Client: The target is large ribosomal subunit protein uL23 from Candidatus Gottesmanbacteria: MKHTIIKPVISEKSLAAAAKGWYTFAAVLMSRKPEIASAINALYGVTVTSIHTLIMHGKERKAGKRMKRVHRQDWKKAIVKLKSGQKIDAFDIHESHETHGTH

The starting binder is an antibody Fv: VH: EVQLVESGGGLVQPGRSLRLSCTASGFTVRKYWMSWVRQAPGKGLEWVAEIRRGSDNPHTEYAESVKGRFTISRDDSKSIVYLQMNSLRTEDTALYYCTRLRIVFALDSFPFFITMDVWGKGTTVTVSS VL: DIQMTQSPSSVSASVGDRVTITCRASQSISIFLNWYQQKPGKAPKLLIYAASSLQSGVPSRFSGSGSGTDFTLTISSLQPEDFASYFCQQYNSYPYTFGGGTKVEME

Predicted structure:
């Protein structure tokens, strides 16, 4: 099994894009487009028809009592389009009996 | 209450077939990967098969020992997962557990994790002359 | 296939003891390792995922550590309900494989 997907990216922008059929994911930095597409297909039972990636540079932020700057690790953003009629539930947040990462 | 209940086990002769059912309740089975894990008497746990989500021809994986003989399938409308076991052998004798696989998105810089977070009580399959 | 080797195969312990169980993978599995508890006649129950993350509802006396090939499950102060068998499981690659188990029994 190839472990490429970190998580779905949930933000105001990514939710707006999802309404237009584009889904956003964080992937490990060294992953390639075919690997990411295959992993999303396998994870959600969908068919990725288009994929765009870009490298996101980790931002420095202050952490700890001394407010020391901490460099966050770089990651790859993947924005994917699915086969007509498919959706990814992870961007349609439902409550009640949900568990971590079930969308 | 989240629950998995297996059924369909029994005593069968080598070469025969058996179909196990796993009935899920308390959660939306369509959203989860599901698997079968077996435990032979006095032995450890052995993963058997996995079925992922998807409405049409979902992805499946099999242990080498059962590949070509066993077929995992799902009927999400009935919340049932099946294991069709053909050409049964004495070494298939075991308690068969149905499991739910949960995907955990817990670490920002690391790939998601997979857990078997819910297990049924199991159904016993005995293959004997 | 990735072989998972647990040790010890059994341990006799008393309530209050610290119990340490190790699990070794035949090749690196990063942190793609889960720990399960199984009581006699019962189904396994998830304790630890991602090598060190505690499953919801599991007492904090359970902890996990390790990465790569060497992993440890620790019970900091054994309780009567902790007498059981414990299994590690890797999911780095198919087939998923389990350790042979460690039986923790009353001294």
């Amino acid at each position: 099994m190839k472990h490429t997907i970190i998580k779905p990216v949930i933000s105001e922008k990514s939710l707006a894009a999802a309404a237009k059929g584009w889904y956003t994911f964080a992937a490990v930095l060294m992953s390639r487009k075919p690997e990411i597409a295959s992993a999303i297909n396998a994870l959600y039972g969908v068919t990725v028809t288009s994929i765009h990636t870009l490298i996101m540079h980790g931002k420095e932020r202050k952490a700890g009592k001394r407010m020391k700057r901490v460099h966050r690790q770089d990651w790859k953003k993947a924005i994917v389009k699915l086969k007509s009629g498919q959706k990814i539930d992870a961007f349609d947040i439902h409550e009640s009996h949900e568990t971590h990462g079930t969308h | 209450e989240v629950q998995l209940v297996e059924s369909g086990g029994g005593l069968v002769q080598p070469g025969r077939s058996l179909r196990l059912s796993c009935t899920a309740s308390g959660f939306t089975v369509r959203k989860y990967w599901m698997s079968w894990v077996r435990q032979a008497p006095g032995k450890g746990l052995e993963w058997v098969a996995e079925i992922r989500r998807g409405s049409d021809n979902p992805h499946t994986e099999y242990a080498e020992s059962v590949k070509g003989r066993f077929t995992i399938s799902r009927d999400d409308s009935k919340s049932i997962v099946y294991l069709q076991m053909n050409s049964l052998r004495t070494e298939d004798t075991a308690l068969y557990y149905c499991t739910r696989l949960r995907i955990v998105f817990a670490l920002d810089s690391f790939p998601f994790f997979i857990t078997m977070d819910v297990w049924g009580k199991g159904t016993t399959v005995t293959v004997s002359s | 296939d990735i072989q998972m080797t647990q040790s010890p195969s059994s341990v006799s312990a008393s309530v209050g003891d610290r119990v340490t169980i190790t699990c070794r993978a035949s090749q690196s599995i990063s942190i793609f390792l889960n720990w399960y508890q199984q009581k006699p006649g019962k189904a396994p129950k998830l304790l630890i995922y991602a090598a060190s993350s505690l499953q919801s509802g599991v007492p904090s006396r359970f902890s996990g550590s390790g990465s790569g090939t060497d992993f440890t499950l620790t019970i900091s102060s054994l309780q009567p309900e902790d007498f059981a068998s414990y299994f590690c499981q890797q999911y780095n690659s198919y087939p998923y494989t389990f350790g042979g188990g460690t039986k923790v029994e009353m001294e």

Where does it sit?

Consultant: It covers the target's N-terminal stretch, including M1, H3, I5, K7 and P8, and a helical patch at A42, L43 and Y44. Target residues carry no prefix; binder residues take H: or L: for the heavy or light chain, each numbered sequentially. Every structure, gain and loss here is a computed estimate, not a measurement.

Client: What do H:F105Y and H:F112I, both in heavy CDR3, do?

Consultant: The modelled interaction gets weaker. H:F105 lies against K7, P8 and L43, while H:F112 contacts I5 and L43 and shares a backbone hydrogen bond with I5. The variant cannot be placed reliably. Either the added hydroxyl or the lost ring could disturb this largely nonpolar patch, and the start remains the working design.

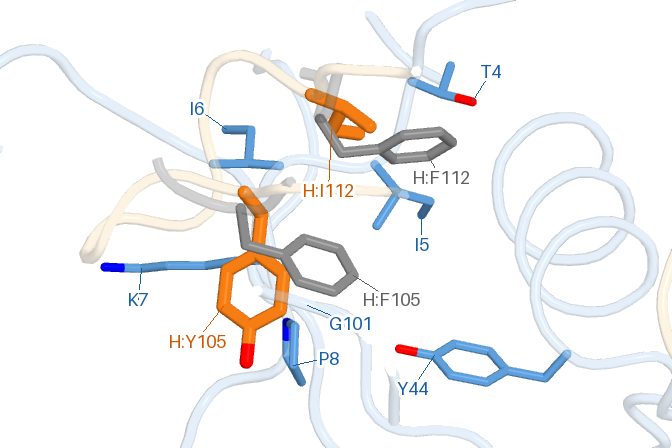
H:F105Y and H:F112I overlaid on the earlier pose near I5, K7 and P8, with old side chains gray, new ones orange and target residues blue. In every panel, a dashed line is a polar contact in that particular model; the text counts only contacts that most of the models share.

Client: And H:R30L with L:F32L, in each chain's CDR1?

Consultant: That pair weakens the modelled interaction. H:R30 has no stable partner at this stage, but L:F32 rests against target H3. Leucine may replace that ring-to-ring contact poorly, though the variant's pose is too uncertain to tell.

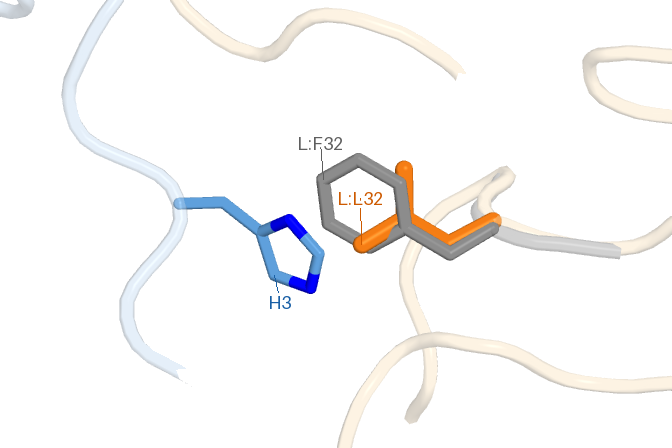
L:F32L overlaid on the earlier pose beside target H3.

Client: How about H:R53V in heavy CDR2 and L:N92S in light CDR3?

Consultant: The modelled interaction gets stronger, so both swaps enter the working design. H:R53 lies against L43 and Y44; valine keeps the Y44 contact, and the pose shifts. L:S92 preserves the hydrogen bond from its backbone to target H3. A compact hydrophobic group may suit Y44 better than a long charged one, but neither swap can be credited alone.

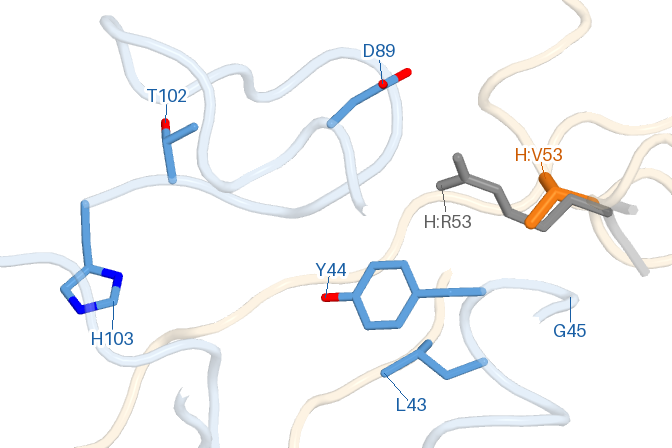
H:R53V with target L43, Y44 and G45.

Client: What happens with H:K31L in CDR1 and H:I103S in CDR3?

Consultant: They make the modelled interaction much weaker. In the working design, H:K31 touches T99 and H:I103 presses on L43. No dependable pose emerges afterwards. Small, polar serine plausibly leaves L43 poorly covered, although losing the lysine may also matter.

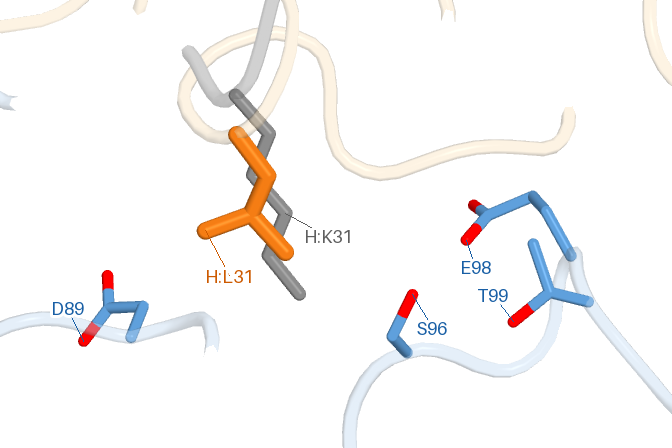
H:K31L with target D89, E98 and T99.

Client: And H:W33I in CDR1 with H:A106K in CDR3?

Consultant: The modelled interaction weakens. H:W33 sits against L43 and hydrogen-bonds to its backbone, whereas isoleucine, lacking the indole NH, only grazes M1 and A42. Neither residue at H:106 has a steady partner. H:F105 gains contact with I6, but H:I114 loses M1.

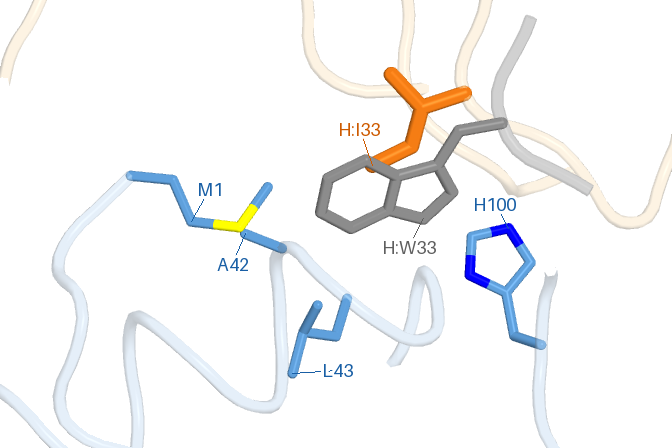
H:W33I with target M1, A42 and L43.

Client: What about H:A106L and H:T115I, both in CDR3?

Consultant: Together they strengthen the modelled interaction, and both are carried forward. Neither position holds the target steadily before or after, so direct contacts don't explain it. Elsewhere, H:Y32 now meets G101 and H:I103 meets T102, which suggests an indirect effect through loop shape.

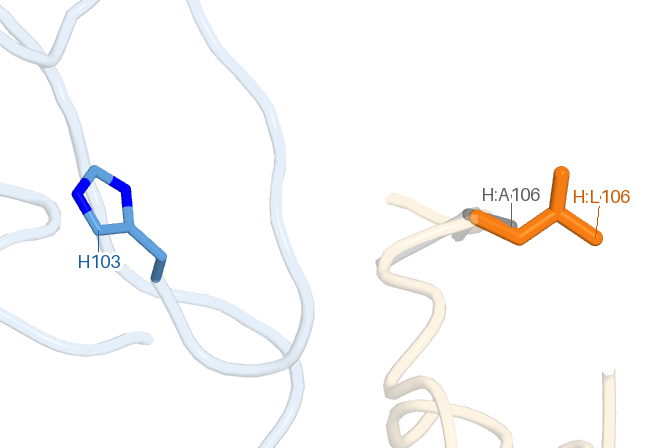
H:A106L with target H103.

Client: How do H:G54L in CDR2 and H:D108E in CDR3 fare?

Consultant: The modelled interaction becomes far weaker. H:G54 skims G45 and H:D108 forms a salt bridge with K7, but the variant has no trustworthy placement. Glutamate keeps the charge yet may reach too far, while leucine could crowd the loop or restrict its backbone.

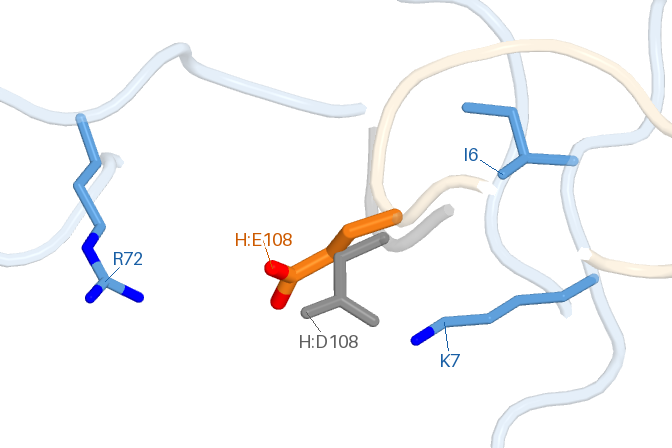
H:D108E with target I6, K7 and R72.

Client: And H:F113G with L:S92N, one in each CDR3?

Consultant: The result is a much weaker modelled interaction. L:S92 bonds through its backbone to target H3, and H:F113 has no lasting target contact; the new pose is uncertain. Asparagine makes that same bond in the starting design, so I suspect glycine loosens the heavy loop, though the reversion may contribute.

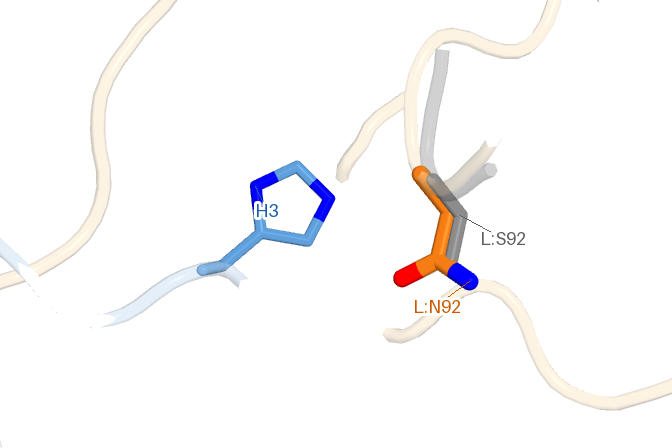
L:S92N overlaid on the earlier pose beside target H3.

Client: What if H:W33I comes with L:S93Q in light CDR3?

Consultant: This weakens the modelled interaction sharply. Tryptophan's hydrogen bond to L43 and its packing against L43 and T102 give way to a glancing touch on A42. L:Q93 loses serine's faint contact with M1; L:Y96 also leaves M1, while H:F112 picks it up. Both variants containing H:W33I lose ground, which implicates that swap without isolating it.

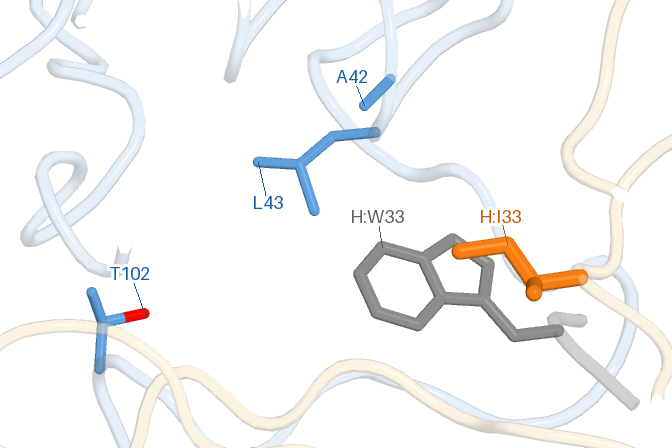
H:W33I with target A42, L43 and T102.

Client: What does H:F110Y in CDR3 do alone?

Consultant: The modelled interaction gets far weaker. Both rings merely brush I6, so the contacts offer no explanation. The added hydroxyl may be poorly accommodated within the loop.

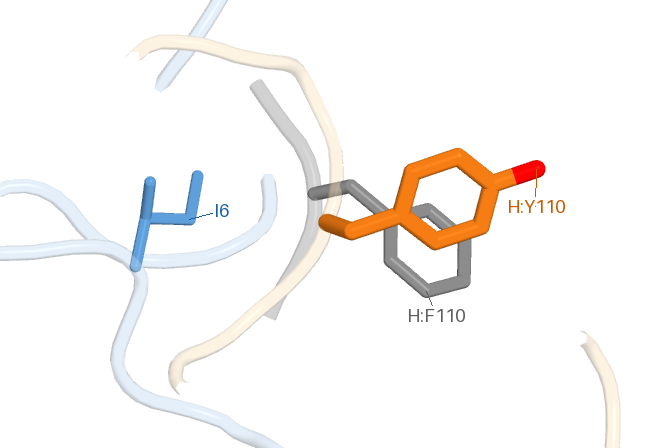
H:F110Y with target I6.

Client: And H:R52M in CDR2 with H:I103Y in CDR3?

Consultant: That combination greatly weakens the modelled interaction. H:R52 leans on A42, and H:I103 fits against L43, G101 and T102. The variant's position is unresolved, but tyrosine may be too bulky there, and methionine removes a charge.

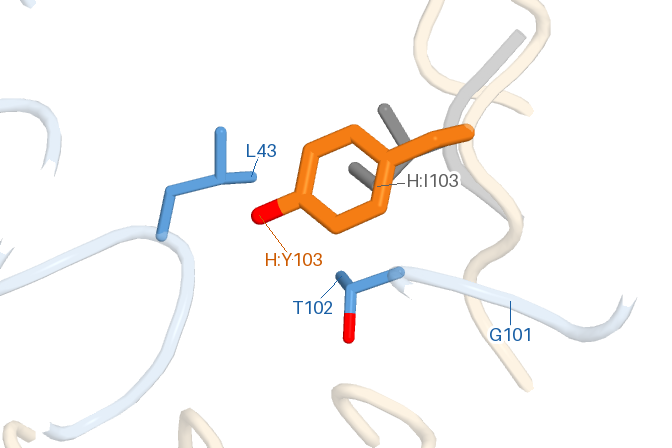
H:I103Y overlaid on the earlier pose near target L43, G101 and T102.

Client: How about H:R30K in CDR1 and H:G54Q in CDR2?

Consultant: The modelled interaction comes out weaker. H:R30 by now forms a salt bridge with D89, which lysine fails to keep despite its matching charge. H:Q54 only skims Y44 and G45. The pose moves, bringing H:K31 onto D89, H:W33 onto M1 and H:F105 onto L43, but separating H:Y32 from G101, H:R52 from A42 and H:I103 from T102.

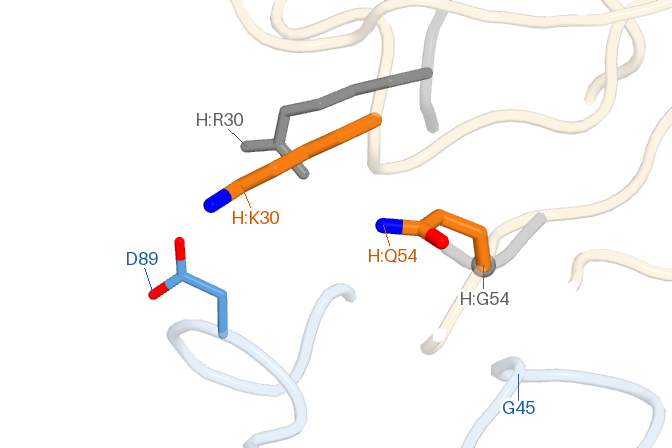
H:G54Q and H:R30K with target G45 and D89.

Client: What does H:F112Y in CDR3 do alone?

Consultant: It makes the modelled interaction stronger and joins the working design. Tyrosine keeps the backbone hydrogen bond with I5 and the packing against I5 and L43. The gain belongs to this swap, though the unchanged contacts don't explain it. Perhaps the hydroxyl suits a partly exposed ring edge.

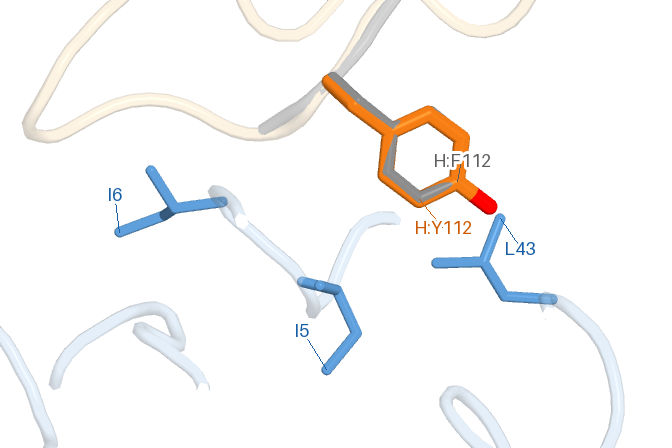
H:F112Y with target I5, I6 and L43.

Client: And H:F110W with L:Y94A, one in each CDR3?

Consultant: A far weaker modelled interaction results. H:F110 lightly touches I6 and L:Y94 lies against M1; the variant has no reliable pose. Alanine probably uncovers M1, and tryptophan may fit badly where even tyrosine is disfavored.

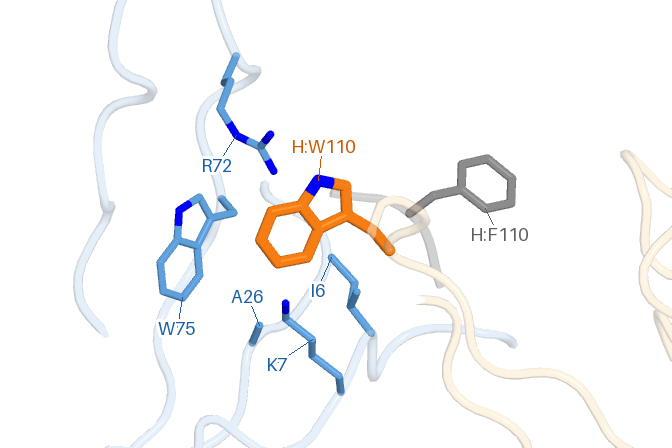
H:F110W with target I6, K7, R72 and W75.

Client: What about H:R52M with L:S92T?

Consultant: The modelled interaction is much weaker. Methionine still contacts A42, but L:T92 loses the backbone hydrogen bond to target H3, possibly because of its branching. H:W33 moves its hydrogen bond from L43 to A42, and H:Y112 gains contact with target H3. Meanwhile H:R30 loses D89 and H:I114 loses M1. Either swap could drive this rearrangement.

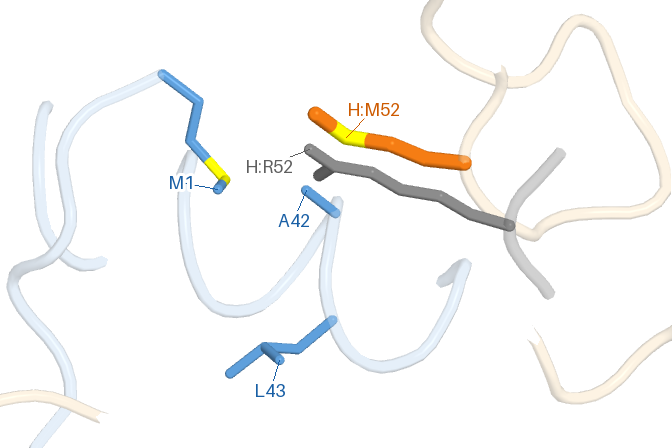
H:R52M with target M1, A42 and L43.

Client: Which design is best overall?

Consultant: The one carrying H:R53V, H:A106L, H:F112Y, H:T115I and L:N92S. Its modelled interaction is far stronger than the start's, and its interface is predicted with confidence.

Its sequence is: VH: EVQLVESGGGLVQPGRSLRLSCTASGFTVRKYWMSWVRQAPGKGLEWVAEIRVGSDNPHTEYAESVKGRFTISRDDSKSIVYLQMNSLRTEDTALYYCTRLRIVFLLDSFPYFIIMDVWGKGTTVTVSS VL: DIQMTQSPSSVSASVGDRVTITCRASQSISIFLNWYQQKPGKAPKLLIYAASSLQSGVPSRFSGSGSGTDFTLTISSLQPEDFASYFCQQYSSYPYTFGGGTKVEME

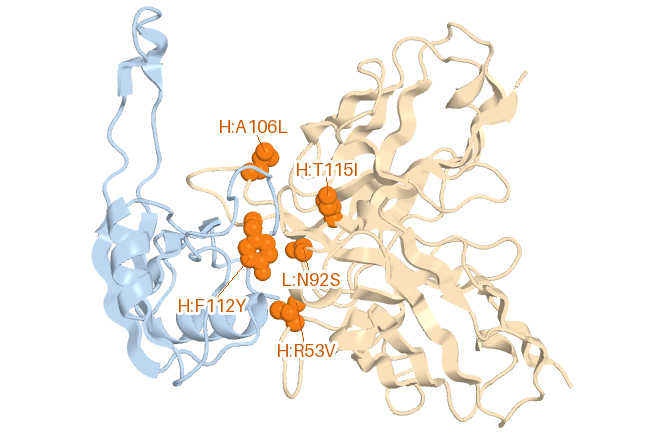
The whole final complex, with the target pale blue, the binder pale orange and side chains that differ from the start as orange spheres.

Client: So what does this target want from a binder?

Consultant: The predictions favor a hydrophobic cluster around L43: tryptophan at H:33, which also bonds to its backbone, isoleucine at H:103, and tyrosine over phenylalanine at H:112, whose backbone pairs with I5. Nearby, H:R52 covers A42, compact H:V53 meets Y44, and aromatic H:F105 lies on K7 and P8.

At the target's N-terminus, they favor H:I114, L:Y94 and L:Y96 around M1, with L:F32, H:P111 and the backbone of small L:S92 holding target H3. Complementary charges complete the interface: H:R30 with D89, H:K31 with E95, and H:D108 with K7 and R72.

They disfavor tyrosine at H:110, despite its slight contact. On the less certain evidence of paired swaps, they also disfavor removing interface aromatics or H:F113, enlarging H:G54, replacing H:R52 or H:I103, and exchanging salt-bridge residues merely because the charge matches.